# Shaping a nanobody against a DUF4936 family protein

Our target is a DUF4936 family protein from a Rhodocyclaceae bacterium. The site combines a helical face with neighbouring strands and loops.

Here is the target sequence, which may be one domain of the protein: MPGNGSELYIYYRLQPDALQALLPALREIQAALAADHGCRAALRRRRDDDTVMEIYSGLADPTALLVDLDARLDRIGFSRHLAADSGRHVERFECV

And here is our starting nanobody: QVQLQESGGGLVQPGGSLRLSCAASGFTFDEDDLYWVRQAPEKGLEWVSTINPDGDEAYYKDSVKGRFTVSRDNAKNTLYLQMNSLKPEDAAQYYCAKIIWYRREGRRGEQYRIYRGQGTQVTVSS

Backbone model:
Amino acid sequence: MPGNGSELYIYYRLQPDALQALLPALREIQAALAADHGCRAALRRRRDDDTVMEIYSGLADPTALLVDLDARLDRIGFSRHLAADSGRHVERFECV
Amino acid sequence: QVQLQESGGGLVQPGGSLRLSCAASGFTFDEDDLYWVRQAPEKGLEWVSTINPDGDEAYYKDSVKGRFTVSRDNAKNTLYLQMNSLKPEDAAQYYCAKIIWYRREGRRGEQYRIYRGQGTQVTVSS
Repeated sequence: MPGNGSELYIYYRLQPDALQALLPALREIQAALAADHGCRAALRRRRDDDTVMEIYSGLADPTALLVDLDARLDRIGFSRHLAADSGRHVERFECV
Repeated sequence: QVQLQESGGGLVQPGGSLRLSCAASGFTFDEDDLYWVRQAPEKGLEWVSTINPDGDEAYYKDSVKGRFTVSRDNAKNTLYLQMNSLKPEDAAQYYCAKIIWYRREGRRGEQYRIYRGQGTQVTVSS
């Protein structure tokens, strides 16, 4: 598919100060995923609250990225940093 | 209920080969992407390979490309991983896996879980 790619938008809330602590690991994970899956990755924080958004774009196989990402997050114990009422929410987009 | 059962693991020398199998039931096998993941004692879980429902598109972690081949037989509800040129770093418990998607009532977006079987052990030693 020339020029087309899938996108994943993944958002969640973290415990206080957890983003600062997690940033080096999250950046390393995103760099590895970008290399292994040929995608672009970005990390954003919402201005009005503590919502974090991971953005993966240019994906040929978004579910392969999700399985890989899930494994890498497990290795760093990511889930224990989530706010008590938060999970990782995924929105999947395709080029139209 | 989803069931995944891996087999075919064992002990091999570096450079050897193994073929893993994953028998599946409890879901429409030919409609799902399927995955191989592995776990070494000190490393946590690692994605290895993905295959699409028709079996004609496959994806691999860079470190196994050219050595591992994933395939599926939709008539037998079975997923395979052919592992050649095995290295000590390939030693792990290997699992087949699928993604289970769900949506919480009144919330946007989906969440997911990775469902996997009990695994089969691959040991590589000289």

Numbering runs sequentially along each chain, without an antibody scheme. The target's helical face presents Thr63, Ala64, Leu66 and Val67, while a strand contributes Val90 and Arg92. Nothing here is measured; all structures and effects on binding are a model's predictions. We compare each design with its parent, the best design so far.

## 1. Y112N

We begin in CDR3 with Y112N, and computed binding goes down sharply. The parent's tyrosine rests against the target's Leu66, Asp70 and Val90. With asparagine, the nanobody cannot be placed reliably, perhaps because a small polar group covers this largely nonpolar patch poorly.

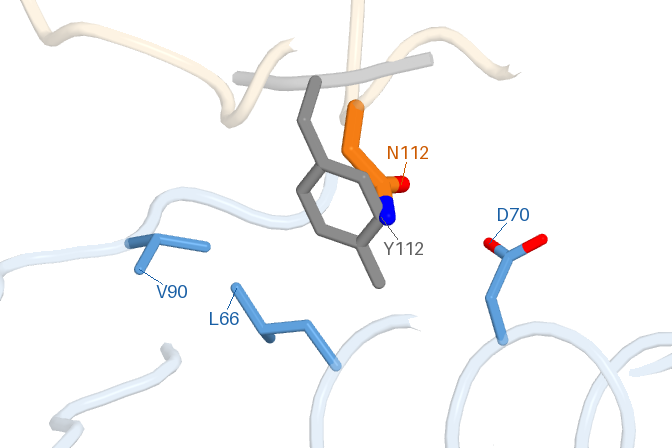
Y112N is laid onto the parent's pose, with the old side chain gray, the new one orange, and target Leu66, Asp70 and Val90 blue. In every panel, a dashed line is a polar contact in that particular model; the text goes by what most predictions agree on, which may be fewer bonds.

## 2. R108T

R108T, also in CDR3, ranks about level with the parent. Arginine's backbone hydrogen bond to target Tyr11 disappears, and threonine only grazes Tyr11 and Glu91. A new backbone bond from binder Gly109 to target Glu91 may compensate.

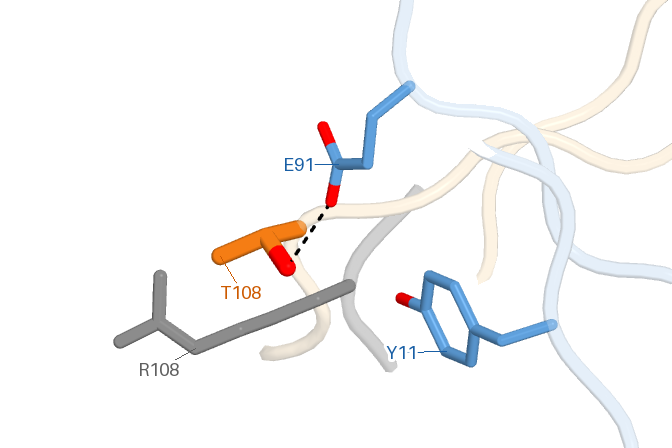
R108T appears beside target Tyr11 and Glu91.

## 3. Y59R+I99L

Pairing CDR2 and CDR3 mutations in Y59R+I99L leaves computed binding essentially unchanged. Arginine lies against target Asp61 as tyrosine does, forming no salt bridge despite their opposite charges. Leucine preserves isoleucine's contacts with target Thr63 and Val67.

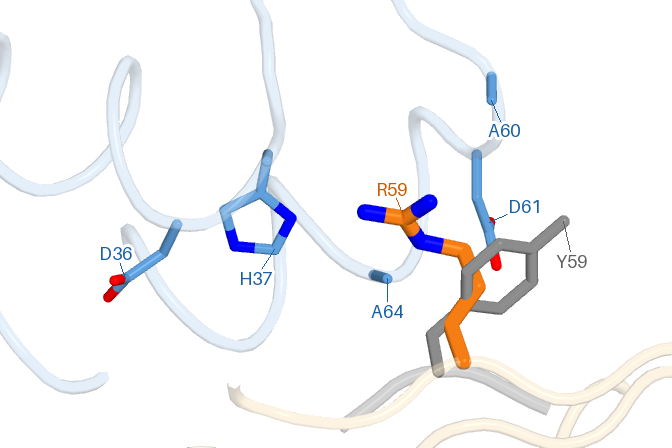
Y59R is shown with target Asp36, His37, Ala60, Asp61 and Ala64.

## 4. R108K

With R108K, the ranking hardly moves. Lysine keeps both the positive charge and the backbone hydrogen bond to target Tyr11, so arginine itself seems dispensable.

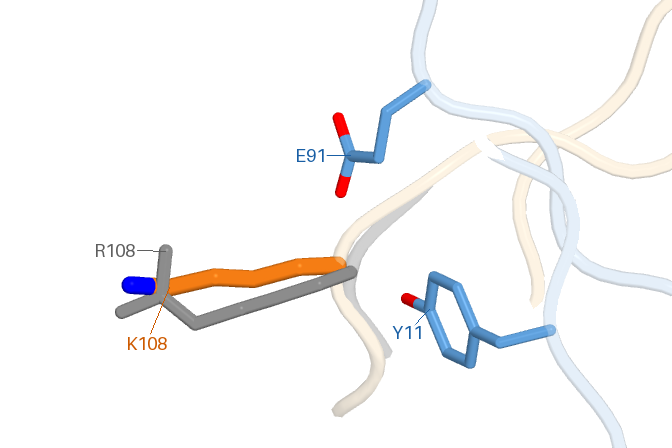
R108K is drawn near target Tyr11 and Glu91.

## 5. Y59W

Y59W is comparable to the parent by the score. The larger ring meets the same target residue, Asp61, and finds no new partner. Our parent remains the starting nanobody.

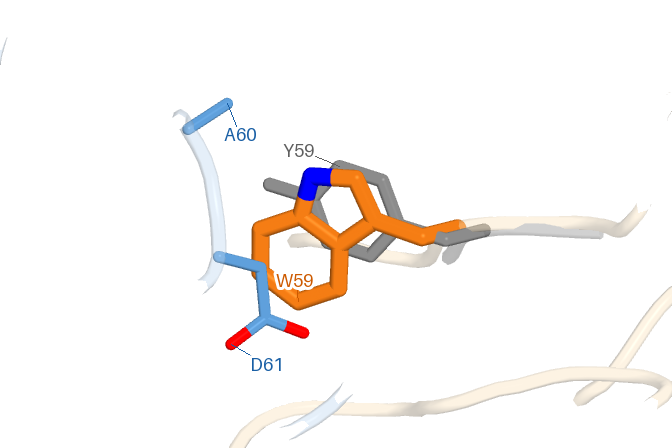
Y59W appears with target Ala60 and Asp61.

## 6. I114V

Now I114V shortens a CDR3 side chain by one carbon, and computed binding goes up. Valine still touches target Val67 and Asp70. Nearby, binder Gln111 gains contact with target Gly87, and binder Tyr112 hydrogen-bonds to the backbone of target Leu66, although binder Lys61 loses its salt bridge to target Asp36. The smaller residue may let the loop settle more closely. We carry I114V forward.

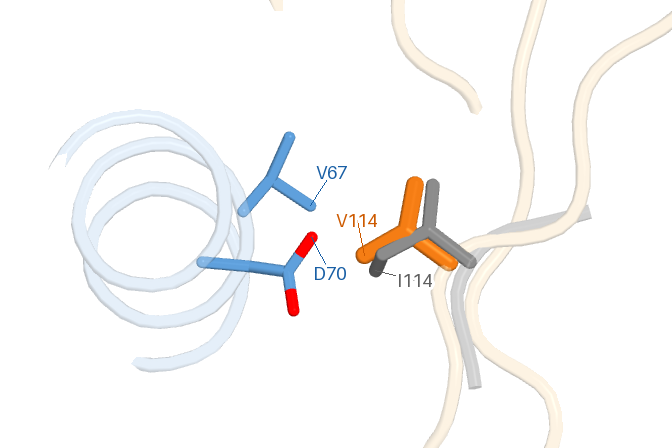
I114V sits beside target Val67 and Asp70.

## 7. Y112N

On this new parent, Y112N ranks far lower. Tyrosine supplies the hydrogen bond to target Leu66 and packing against Leu66 and Val90. Asparagine again yields no dependable pose, so we cannot describe its contacts.

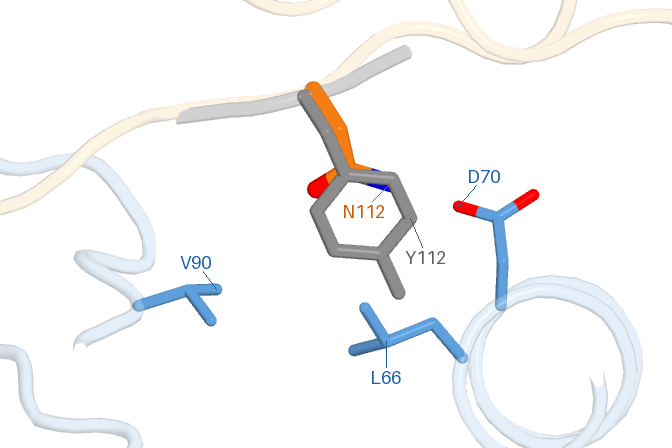
Y112N is shown with target Leu66, Asp70 and Val90.

## 8. I99L+W101L

The CDR3 pair I99L+W101L is expected to hurt badly. Tryptophan spans target Leu66, Val90 and Arg92, whereas Leu101 reaches only Arg92. Binder position 99 keeps target Val67 but trades Thr63 for Leu66. Losing the broad ring is a plausible cause, though this design does not separate the mutations.

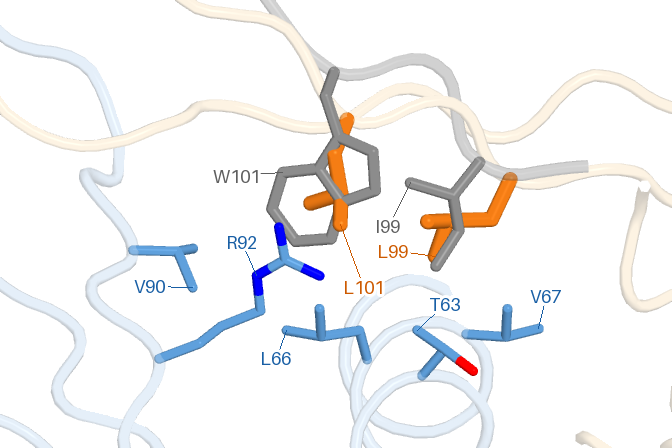
I99L+W101L appears among target Thr63, Leu66, Val67, Val90 and Arg92.

## 9. I100R

I100R puts a charge into CDR3 and is inferior by the score. Neither side chain touches the target consistently, so the effect is probably indirect. Binder Tyr112 loses its hydrogen bond and framework Trp47 loses contact with target His37, suggesting a shift in how the nanobody sits.

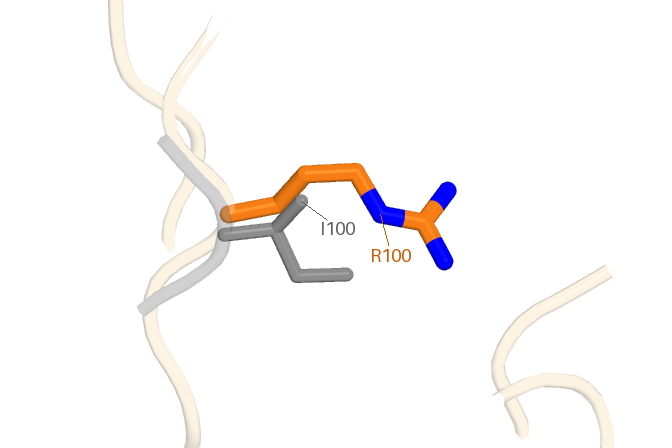
I100R is shown with no target residue close enough to draw.

## 10. D33S+A58T

Computed binding rises with D33S+A58T, in CDR1 and CDR2. Binder Asp33 hydrogen-bonds to target Thr63 but sits near another negative charge, target Asp61. Serine merely brushes Thr63, and position 58 has no lasting target contact before or after. Relief of repulsion could explain the gain, but neither mutation is tested alone. Both join the parent.

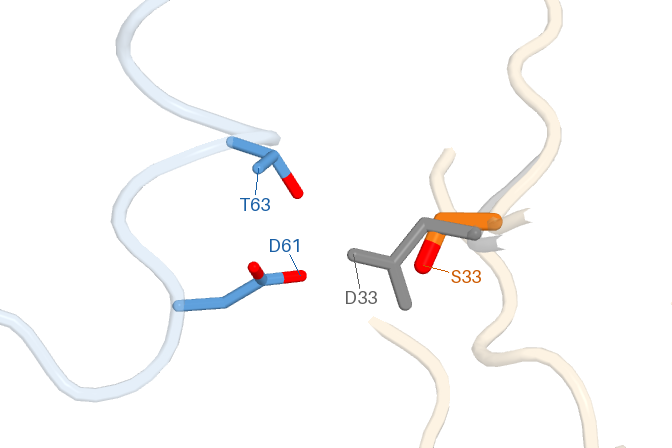
D33S is drawn beside target Asp61 and Thr63.

## 11. R107K

R107K, in CDR3, makes no clear difference to computed binding. Arginine leans on target His89, while lysine only skims His89 and Asp85. That packing apparently contributes little.

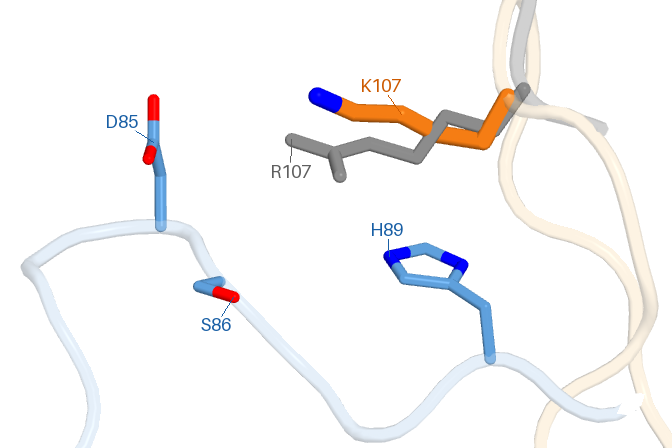
R107K appears with target Asp85, Ser86 and His89.

## 12. W101F

A smaller aromatic ring, W101F, ranks lower. Phenylalanine retains target Leu66 and Arg92 and picks up Thr63, but misses Val90. Binder Tyr112 also loses its hydrogen bond. In this parent, the smaller ring seems to bridge helix and strand less fully.

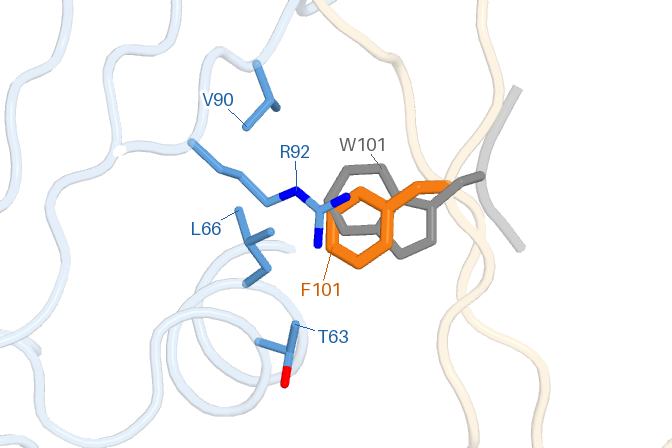
W101F is shown among target Thr63, Leu66, Val90 and Arg92.

## 13. T50R+R108I

With T50R+R108I, computed binding falls steeply. In CDR2, position 50 exchanges packing against target Ala64 for a salt bridge to Asp61, while binder Ile108 keeps the backbone bond to target Tyr11. Meanwhile, binder Tyr35 loses its hydrogen bond to target Thr63 and its contact with Val67. Arginine may crowd the helical face, though we cannot assign blame to one mutation.

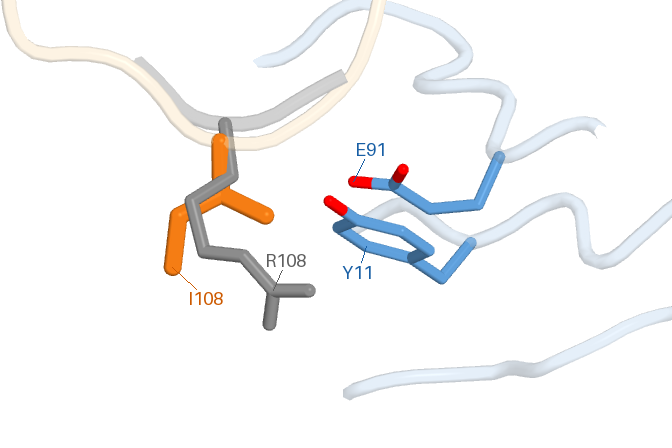
R108I appears near target Tyr11 and Glu91.

## 14. Y35S

Y35S removes a ring from CDR1 and is far superior by the score. Tyrosine hydrogen-bonds to target Thr63 and touches Thr63 and Val67; serine keeps only the Val67 contact. But look at the neighbours: binder Ser33 and Thr50 now pack against target Thr63, and binder Ile99 reaches target Leu66. Removing bulk probably lets the surfaces fit together more closely. Y35S enters the parent.

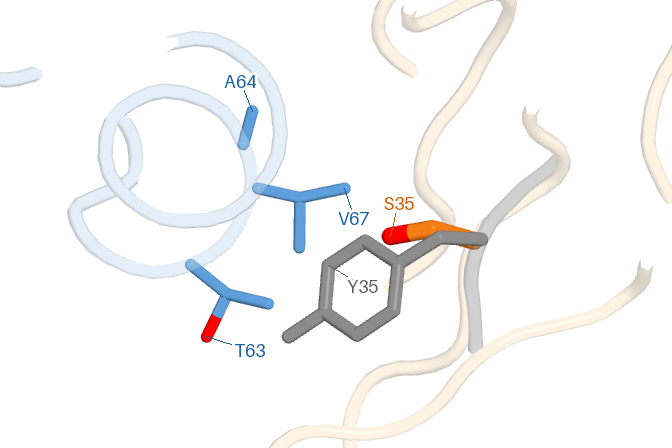
Y35S is drawn with target Thr63, Ala64 and Val67.

## 15. Y112V

Y112V ranks alongside the parent. Valine gives up tyrosine's packing and hydrogen bond with target Leu66 but holds on to Val90. Set against asparagine, this suggests that nonpolar character matters more than the ring, although the parents differ. We keep tyrosine.

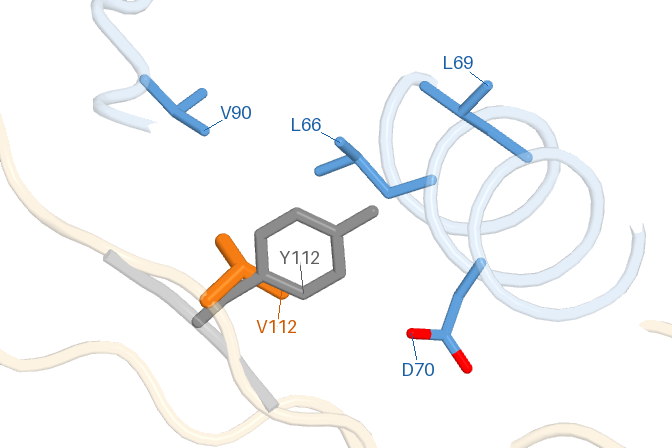
Y112V appears beside target Leu66, Leu69, Asp70 and Val90.

## 16. I99V+W101F

Computed binding holds roughly steady with I99V+W101F. Valine keeps target Leu66 but loses Thr63 and Val67. This time phenylalanine matches tryptophan's reach across target Leu66, Val90 and Arg92, and binder Tyr112 moves its hydrogen bond to target Arg88. Ser35 or Val99 might accommodate the smaller ring; we cannot tell which.

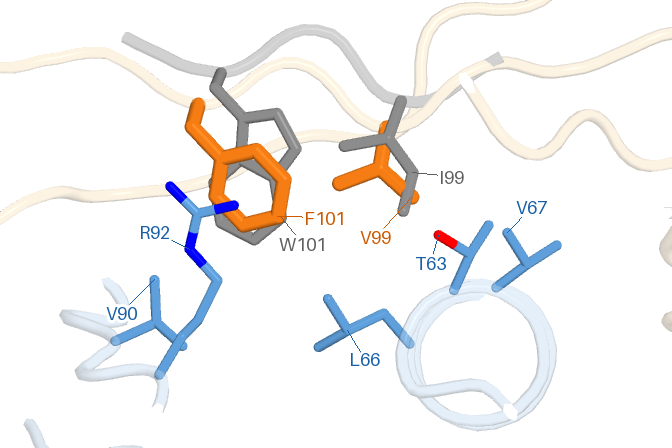
I99V+W101F is shown with target Thr63, Leu66, Val67, Val90 and Arg92.

## 17. T50L+Y59I

The CDR2 pair T50L+Y59I is expected to hurt. Leucine retains threonine's contacts with target Thr63 and Ala64, and isoleucine still meets target Asp61. Framework Trp47 loses its contact with target Ala64, possibly through crowding, but the contacts otherwise explain little.

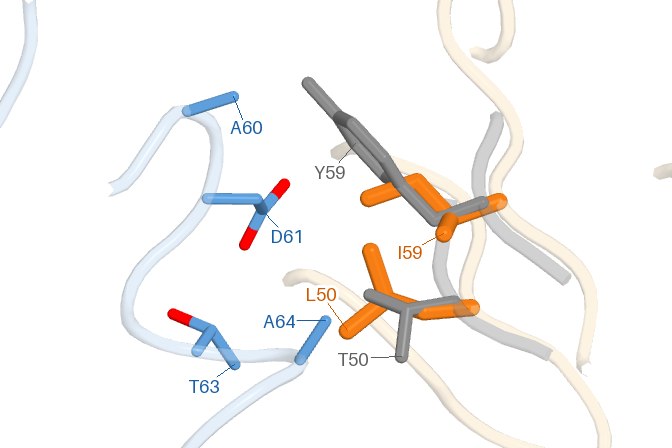
T50L+Y59I appears with target Ala60, Asp61, Thr63 and Ala64.

## What this target wants

Our best design carries D33S+Y35S+A58T+I114V. It ranks far higher than the start, and its interface is predicted with confidence.

Here is its sequence: QVQLQESGGGLVQPGGSLRLSCAASGFTFDEDSLSWVRQAPEKGLEWVSTINPDGDETYYKDSVKGRFTVSRDNAKNTLYLQMNSLKPEDAAQYYCAKIIWYRREGRRGEQYRVYRGQGTQVTVSS

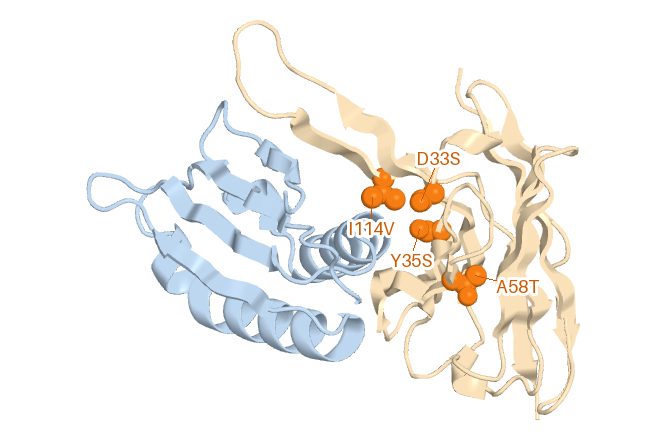
The whole complex shows the target in pale blue and the binder in pale orange, with the side chains of D33S+Y35S+A58T+I114V as orange spheres.

So what do the predictions favor? Across the target's Leu66 and Val90, they favor a broad aromatic at binder position 101, most dependably tryptophan, and a side chain offering nonpolar surface at 112. Binder Trp47 and Ile99 cover the helical face, while Glu110 pairs with the backbone of target Val90 and forms a salt bridge with Arg92. Trp47 and Glu110 are never mutated, so we infer their roles from contacts alone.

Near the target's Thr63 and Val67, the predictions favor compact binder residues: serine at 35, valine at 114, threonine retained at 50, and uncharged serine at 33, tested only together with Thr58. Binder positions 59, 107 and 108 tolerate some variation.

They disfavor asparagine at 112, arginine at 100, and the tested pairs that put leucine at 101 or a larger residue at 50. On this surface, a close overall fit appears to count for more than any single hydrogen bond or salt bridge.